A binder for this site on an Actinomycetes HTH rpiR-type domain-containing protein faces a mixed chemical problem. Acidic and basic side chains lie among helices, strand and a proline-containing loop, so a nanobody has to match charges of both signs while fitting against nonpolar groups and exposed backbone. Every structure here is computed, and every effect on binding comes from a model's scoring of the interface rather than from measurement.

The target sequence: MNVLLGADMSHVPAAEVAEKAQTHESTVIRLAKKLGYRGYPELRSDLRRDEGGAPSSSAPPMRSESGHHLDEFIRDEVAAMNSLSRFVSQEDLDAAARTLNTTRTVYLLSSNDERPTMELLARRLRRLGLTVVSLRPSPKDLAERFVSFDHTSTLIGFALREAPKQLSTLMGEATRRGGKTILISDVPGYKFRPSPDHLLAARRGDDSEYRTQLIPIALCYALQLAVFHLDADRYQATRDSIDDLTRMLGGTGEIPLRP

The starting nanobody: QVQLQESGGGLVQAGGSLRLSCAASGHTDSIYAMGWFRQAPGKEREFVGAIRIRSGVTSYADSVKDRFTISRDNAKNTVYLEMNNLKPEDTAVYYCAANDQAQAFMNEPEDYDYWGQGTQVTVSS

Computed backbone of the complex, before any changes:
């Protein structure tokens, strides 16, 4: 890291960087992946595009004076959104969606900080007619809710910067019970154990900047859209049934803001 | 430990087709992804394509997209590289690779822990 920060390395191959840092070339490549790049060539390309100098984790902890302004915030989040497809392909989304399309019960687990994003996904999947069980990281409550997990079930875990302590244990148990596992993460270069059946991992932006849930939320919507479009007639019929049941139960109880 | 053995290399005329095989043995249940790389004389080893074993999702280098197809036979722990419309620039030693830990990236040699010995593919004009 310090070698990359202390010099203009934008034109330097990985082997030369490794020599200057007194380390192995593979370590330089691993560093680039931990920073969310596919490898050193991609990191080097970003270094060449930065007019402000070295790539740096020394950026302000909470967005700079101009960076907190709405226009700059939008620019930064749009840049992260545009990069999403470099990390997660439509094929990865469709494969995860096919698993969900044959799932009876979806179990969700996140840390407390990611729970709002997890519950957004829960609501989107329930509107497709899936049964969704939101897990809490409390061991006894977790065990009571997970006990019915079986081969028709899928576990979706959120590993955003940090993961729930029980996540790896539950992923292993889900596989032992014959079910499927999906992991949503913002550390695409991290090596996860046990391996999930599907990994959806994309950078949220620069680690030295304040980061939002916008990229994880985009992944949740993209996944829900992929599920719907694998069997649109089925899911539309389910949505229609939900509307009918809602009407029978007295409507939404909400005030319409449109005529 | 995982051992990988490539087969199916050889000489083929430009425009022709060839099918490479990579048989895995050992602790094959732990394999997350298998990939194909190639190395021409005097060049760096380059990514060709990969498959995530459990999901079946494939990824390809731009230079071979639409001409090469990766498939698997889970019963035999074997991955195939079907190469169509071969060009002289496809001439290289082709290597099979595997890893046993999930990560998002499959396109660099450092993404893989196990390697085969390689098989020569030669495409004549």
């Amino acid at each position: 890291m310090n070698v990359l920060l202390g010099a203009d390395m934008s034109h330097v191959p990985a082997a030369e960087v490794a020599e200057k840092a007194q380390t192995h070339e593979s370590t330089v490549i691993r560093l680039a992946k931990k920073l969310g790049y596919r490898g050193y060539p991609e990191l080097r390309s970003d270094l060449r595009r930065d007019e402000g100098g070295a790539p740096s984790s020394s950026a302000p902890p909470m967005r700079s004076e101009s960076g907190h302004h709405l226009d700059e915030f939008i620019r930064d989040e749009v840049a992260a959104m545009n990069s999403l497809s470099r990390f997660v392909s439509q094929e990865d989304l469709d494969a995860a969606a096919r698993t969900l399309n044959t799932t009876r019960t979806v179990y969700l687990l996140s840390s407390n900080d990611e729970r709002p994003t997890m519950e957004l996904l829960a609501r989107r999947l329930r509107r497709l007619g899936l049964t969704v069980v939101s897990l809490r990281p409390s061991p006894k409550d977790l065990a009571e809710r997970f006990v019915s997990f079986d081969h028709t079930s899928t576990l979706i875990g959120f590993a955003l910067r940090e993961a729930p302590k029980q996540l790896s244990t539950l992923m292993g148990e889900a596989t032992r019970r014959g079910g499927k596992t999906i992991l949503i993460s913002d550390v695409p270069g991290y090596k996860f154990r046990p391996s999930p059946d599907h990994l959806l991992a994309a950078r949220r932006g620069d680690d030295s900047e304040y980061r939002t849930q916008l990229i994880p939320i985009a992944l949740c919507y993209a996944l829900q859209l992929a599920v719907f479009h694998l069997d649109a007639d089925r899911y539309q019929a389910t949505r229609d049934s939900i509307d009918d049941l809602t009407r029978m139960l007295g409507g939404t109880g909400e005030i319409p803001l449109r005529p | 430990q995982v051992q990988l053995q490539e087969s199916g290399g050889g000489l083929v005329q430009a425009g022709g087709s060839l099918r490479l095989s990579c048989a895995a043995s050992g602790h094959t249940d732990s394999i997350y992804a298998m990939g194909w790389f190639r190395q021409a004389p005097g060049k760096e080893r380059e990514f060709v394509g990969a498959i995530r074993i459990r999901s079946g999702v494939t990824s390809y280098a731009d230079s071979v997209k639409d001409r090469f197809t990766i498939s698997r036979d889970n019963a035999k722990n074997t991955v195939y590289l079907e190469m169509n419309n071969l060009k002289p620039e496809d001439t290289a030693v082709y290597y099979c690779a595997a890893n046993d830990q999930a990560q998002a990236f499959m396109n660099e040699p450092e993404d893989y822990d196990y390697w085969g010995q390689g098989t020569q593919v030669t495409v004549s004009s």

Numbering is sequential along each chain and follows no antibody scheme. All mutations are in the nanobody, and each mutant is compared with the parent sequence, the best design up to that point.

Problem: In CDR3, Ala102 rests against target Ser195 and Pro196, and its backbone hydrogen bonds to Ser195 and the backbone of Phe192. What does Ala102Ser do?

Solution: The mutant is predicted to bind far more weakly, and the model finds no reliable placement for it. Serine adds only a hydroxyl, which suggests that this close approach to the target's loop leaves little room for extra atoms.

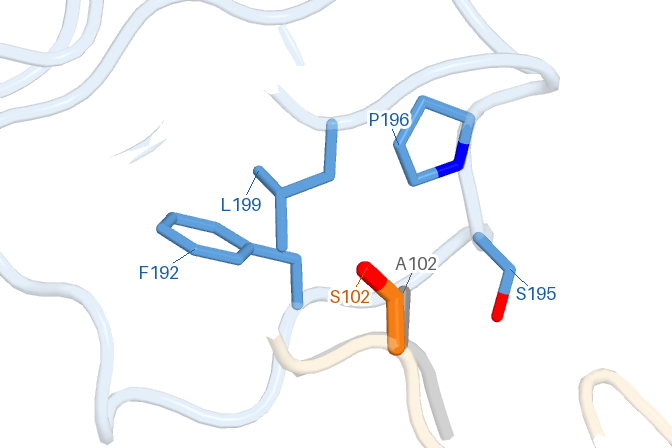
Ala102Ser overlaid on the parent pose near target Phe192, Ser195 and Pro196, with the old side chain gray, the new one orange and target residues blue. The close-ups each come from a single predicted structure, whose polar contacts are dashed; the text goes by what most predictions agree on, which may be fewer bonds.

Problem: Arg52 in CDR2 forms a salt bridge with target Asp92. How does Arg52Lys fare?

Solution: It is superior by the score and becomes the parent sequence. Lysine keeps the salt bridge, and the nanobody's Glu108 gains contact with target Lys34. The compact amine may suit Asp92 better than arginine's broad guanidinium, though the contacts do not settle this.

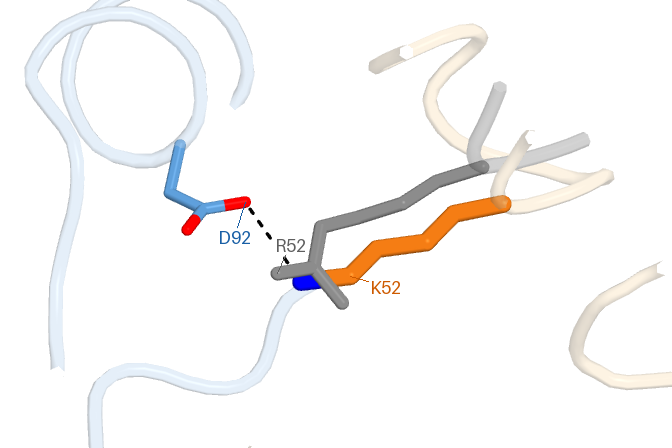
Arg52Lys beside target Asp92.

Problem: Tyr32 in CDR1 lies against target Ser195, and Glu108 in CDR3 against target Lys34. What follows from Tyr32Ile with Glu108Arg?

Solution: Predicted binding is much weaker, with no trustworthy pose. Either mutation could be responsible: one removes an aromatic ring, and the other puts positive charge near the target's basic Arg30 and Lys34.

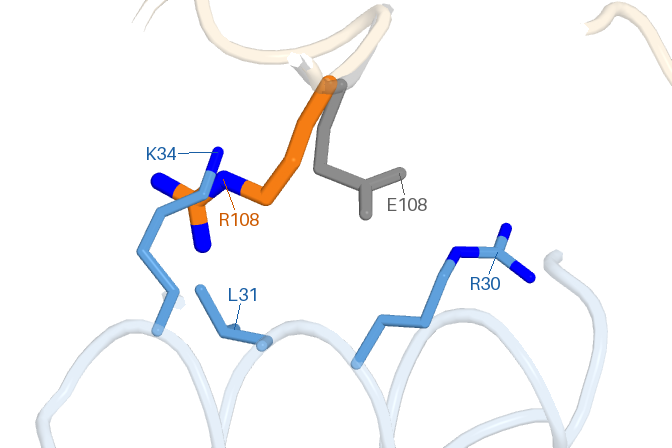
Glu108Arg overlaid on the parent pose near target Arg30, Leu31 and Lys34.

Problem: Ser55 in CDR2 only grazes target Ala95, Asp197 and His198, while Asn107 in CDR3 brushes target Lys34. What happens with Ser55Tyr and Asn107Phe?

Solution: The pair is far inferior by the score. Tyr55 reaches target Asp197 and His198, and Phe107 meets target Arg38. However, the nanobody's Tyr32 and Arg54 lose their links to target Ser195, and its Glu108 leaves Lys34. Added bulk at the margins may pry established contacts apart.

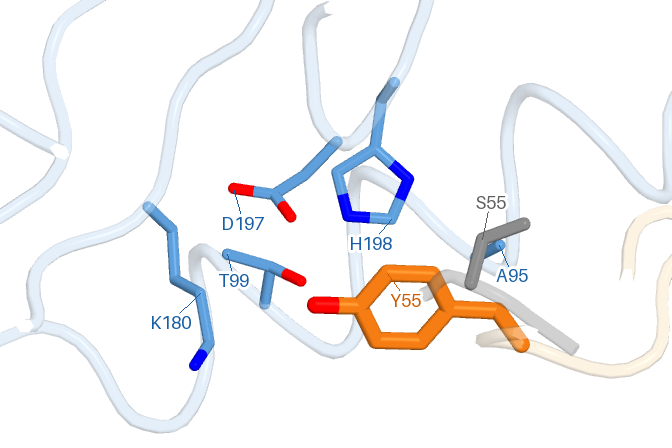
Ser55Tyr near target Ala95, Asp197 and His198.

Problem: Phe105 in CDR3 touches target Lys34, Phe87, Pro188 and Gly189, and Tyr32 touches Ser195. How do Tyr32Ile and Phe105Leu perform together?

Solution: This mutant is predicted to bind much more weakly, and its position on the target is uncertain. Both mutations exchange a flat ring for a branched chain that may fit less well, but their effects cannot be separated.

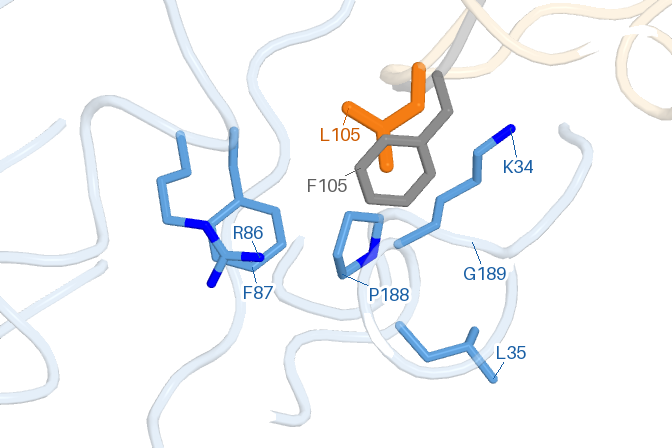
Phe105Leu overlaid on the parent pose near target Lys34, Phe87, Pro188 and Gly189.

Problem: Gln101 in CDR3 lies along target Lys191 and Arg193, next to Ala102 and its contacts with target Phe192, Ser195 and Pro196. What comes of Gln101Tyr with Ala102Val?

Solution: The score falls far below the parent's, and no dependable complex emerges. Given the serine result, crowding by valine is a reasonable suspicion, although tyrosine cannot be cleared on this evidence.

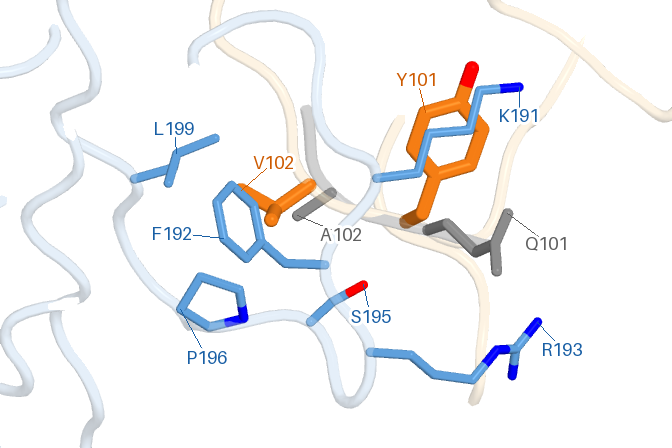
Gln101Tyr and Ala102Val overlaid on the parent pose near target Lys191, Phe192, Arg193 and Pro196.

Problem: Gln103 in CDR3 rests on target Lys191. What is the effect of Gln103Lys?

Solution: Binding is predicted to weaken. The new lysine still touches Lys191 but sits close to target Lys34, which loses its contact with the nanobody's Phe105. Repulsion between like charges is the probable cost.

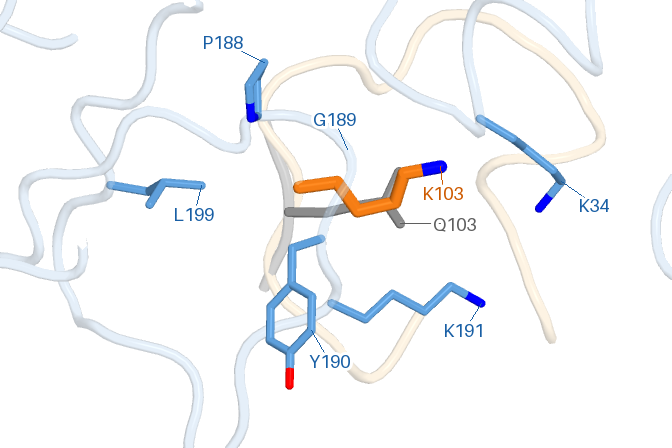
Gln103Lys near target Lys34 and Lys191.

Problem: Ala102 fits against target Phe192, Ser195 and Pro196, and Phe105 against target Lys34, Phe87, Pro188 and Gly189. What about Ala102Val with Phe105Ile?

Solution: By the score it is greatly inferior, and the model cannot place it with confidence. Both new residues branch right beside the backbone, which may be awkward in a closely fitted loop. Neither is isolated here.

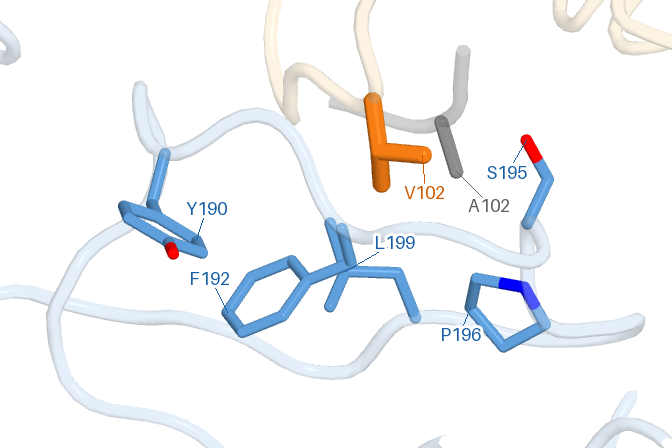
Ala102Val near target Phe192, Ser195, Pro196 and Leu199.

Problem: Tyr32 contacts target Ser195. What does Tyr32Leu do on its own?

Solution: The prediction is for far weaker binding, without a settled pose. This time position 32 alone accounts for the loss. A hydrophobic side chain is evidently not enough, and the ring, its hydroxyl or both may matter.

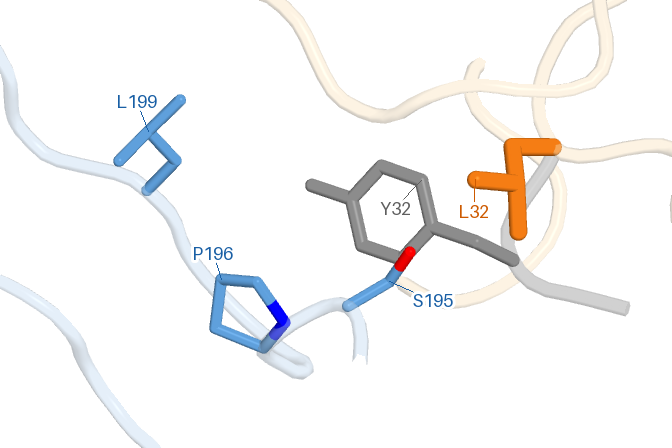
Tyr32Leu overlaid on the parent pose near target Ser195, Pro196 and Leu199.

Problem: Ala102 hydrogen bonds through its backbone to target Phe192 and Ser195, and touches Pro196. How does Ala102Thr compare?

Solution: It is much inferior by the score. Threonine hydrogen bonds to the backbone of target Tyr190 and Phe192 and still touches Ser195 and Pro196, but the nanobody shifts. Its Asp100 gains a backbone hydrogen bond to target Arg193, while its Gln101 leaves that residue and its Tyr32 and Arg54 lose Ser195. The larger side chain seems to fit only by displacing the binder.

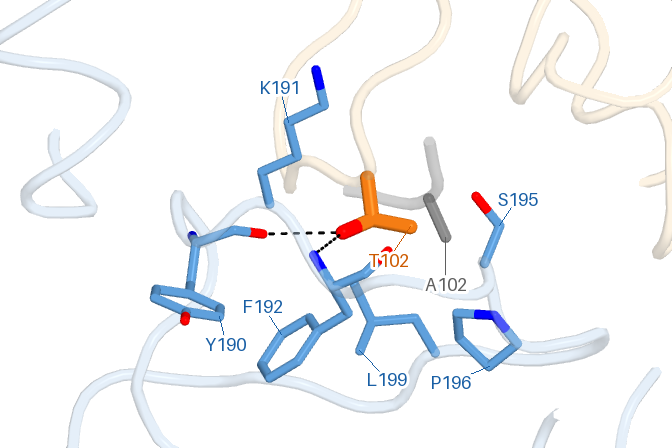
Ala102Thr near target Tyr190, Phe192, Ser195 and Pro196.

Problem: Val57 in CDR2 sits against target Glu91 and Asp92. What changes with Val57Ile?

Solution: The mutant is predicted to bind more weakly. Isoleucine touches the same two residues, but the nanobody's Phe105 moves toward target Lys33, Tyr37 and Arg38. Target Lys34 loses Phe105, Glu108 and a salt bridge with the nanobody's Asp111. Those losses may explain the decline, though how one extra carbon causes them is unclear.

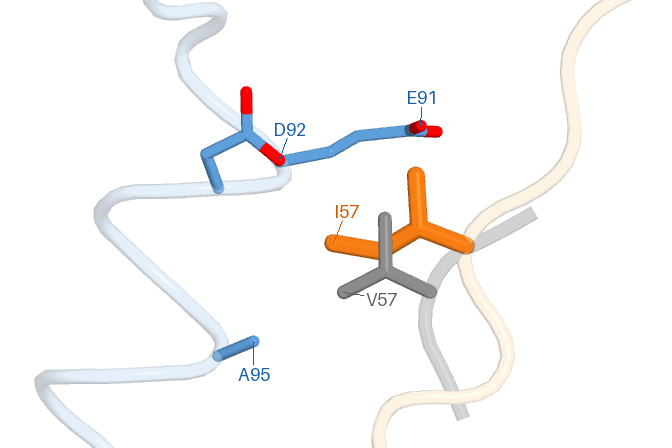
Val57Ile near target Glu91, Asp92 and Ala95.

Problem: Tyr32 meets target Ser195, while Phe105 covers target Lys34, Phe87, Pro188 and Gly189. What results from Tyr32Arg with Phe105Leu?

Solution: Much weaker binding is predicted, and no convincing pose is found. Losing the ring at position 32 could be sufficient, as with Tyr32Leu, so this says little about leucine at 105.

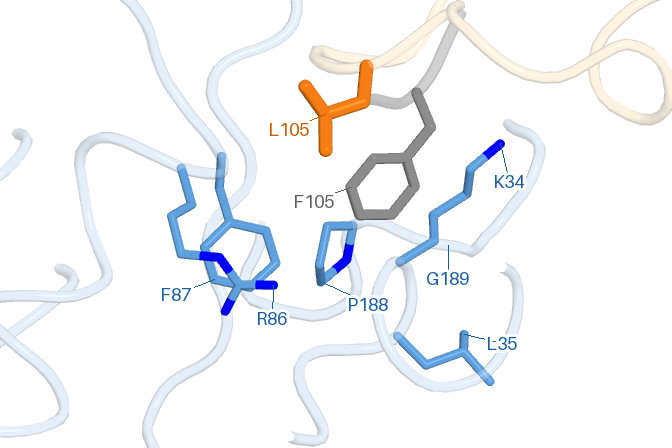
Phe105Leu overlaid on the parent pose near target Lys34, Phe87, Pro188 and Gly189.

Problem: Ala102 nestles against target Phe192, Ser195 and Pro196, and Gln103 against target Lys191. How do Ala102Phe and Gln103Phe fare?

Solution: The mutant is far inferior by the score and has no reliable binding geometry. A phenyl ring probably cannot fit where serine and threonine struggle, although position 103 may contribute too.

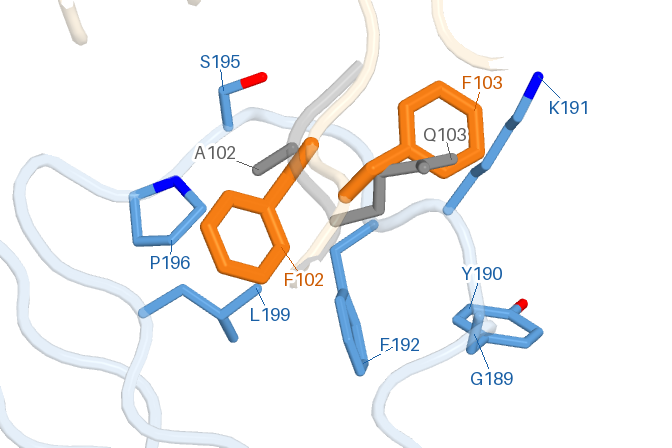
Ala102Phe and Gln103Phe overlaid on the parent pose near target Lys191, Phe192, Ser195 and Pro196.

Problem: Gln103 touches target Lys191, and Asp111 in CDR3 forms a salt bridge with target Lys34. What happens with Gln103Phe and Asp111Glu?

Solution: Predicted binding drops sharply. Phe103 only skims target Pro188, Lys191 and Leu199. Glu111 touches Lys34 without a salt bridge and makes a backbone hydrogen bond to Lys191. The nanobody's Ala104 loses its backbone hydrogen bond to Pro188, and its Glu108 leaves Lys34. The lost polar bonds are a plausible cause, but neither mutation can be singled out.

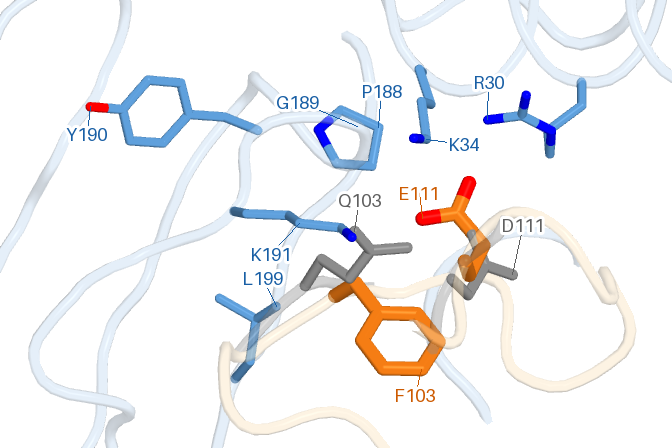
Gln103Phe and Asp111Glu near target Lys34, Pro188 and Lys191.

Problem: Gln101 contacts target Lys191 and Arg193, and Phe105 contacts target Lys34, Phe87, Pro188 and Gly189. What do Gln101Tyr and Phe105Met do together?

Solution: This mutant is predicted to bind more tightly and becomes the parent sequence. Tyr101 keeps both basic partners, while Met105 retains only Phe87. The nanobody's framework Glu44 gains a hydrogen bond to target His24, and its Ala102 reaches Leu199 but loses the hydrogen bond to Ser195. Its Gln103 trades target Lys191 for Lys34, which Glu108 leaves.

An aromatic face suits lysine and arginine side chains, and flexible methionine may let the loop settle, but the credit belongs to the pair. The result also points to valine as the likelier trouble in the earlier Gln101Tyr mutant.

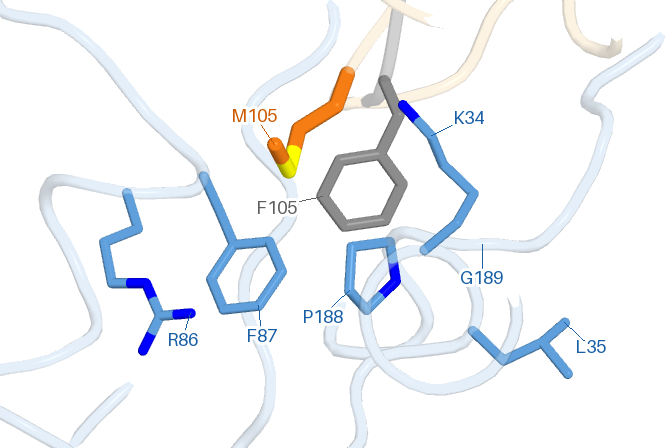
Phe105Met near target Lys34, Phe87, Pro188 and Gly189.

Problem: Tyr32 still lies against target Ser195. What is the effect of Tyr32Phe?

Solution: The score is essentially unchanged, and the parent sequence stays. Phenylalanine keeps the Ser195 contact, although the nanobody's Gln103 and Glu108 lose touch with target Lys34 and Arg30, respectively. Set beside Tyr32Leu, this suggests that the ring matters and the hydroxyl is dispensable.

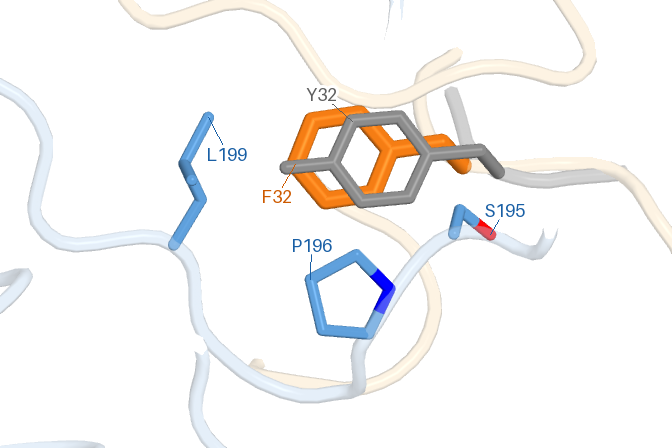
Tyr32Phe near target Ser195, Pro196 and Leu199.

The best design overall carries Arg52Lys, Gln101Tyr and Phe105Met. It has a confidently modelled interface and is predicted to bind far more tightly than the starting nanobody.

Its sequence: QVQLQESGGGLVQAGGSLRLSCAASGHTDSIYAMGWFRQAPGKEREFVGAIKIRSGVTSYADSVKDRFTISRDNAKNTVYLEMNNLKPEDTAVYYCAANDYAQAMMNEPEDYDYWGQGTQVTVSS

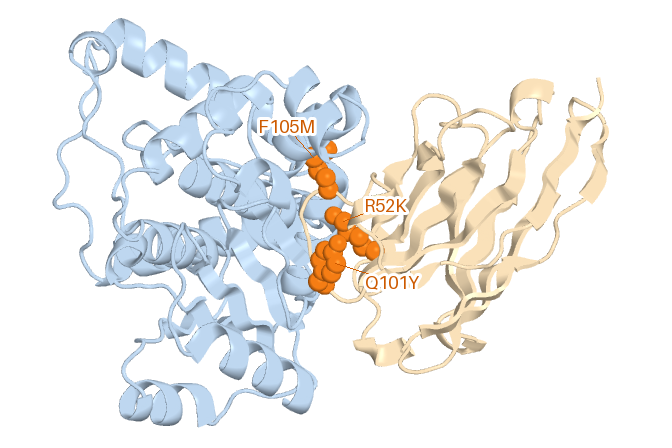
The final complex, with the target pale blue, the nanobody pale orange and side chains that differ from the start as orange spheres.

The predictions favor a binder that lies close along the target's loop from Pro188 to Pro196. Nanobody Ala102 and Ala104 pair their backbones with target Phe192 and Pro188, and position 102 is best left as alanine, since every larger residue tried there appears in a much lower-scoring mutant. Position 32 calls for an aromatic ring against target Ser195. Tyrosine at 101, against target Lys191 and Arg193, is favored together with methionine at 105, against target Phe87.

Around this core, the predictions favor complementary charges. Nanobody Lys52 and Arg54 meet target Asp92 and Asp197, while nanobody Asp100, Glu108 and Asp111 meet target Arg193, Arg30 and Lys34. Glutamine is preferred at 103, and valine at 57. The changes to avoid are positive charge near target Lys34, loss of the ring at 32, and extra bulk that gains a local contact while disturbing the rest of the fit.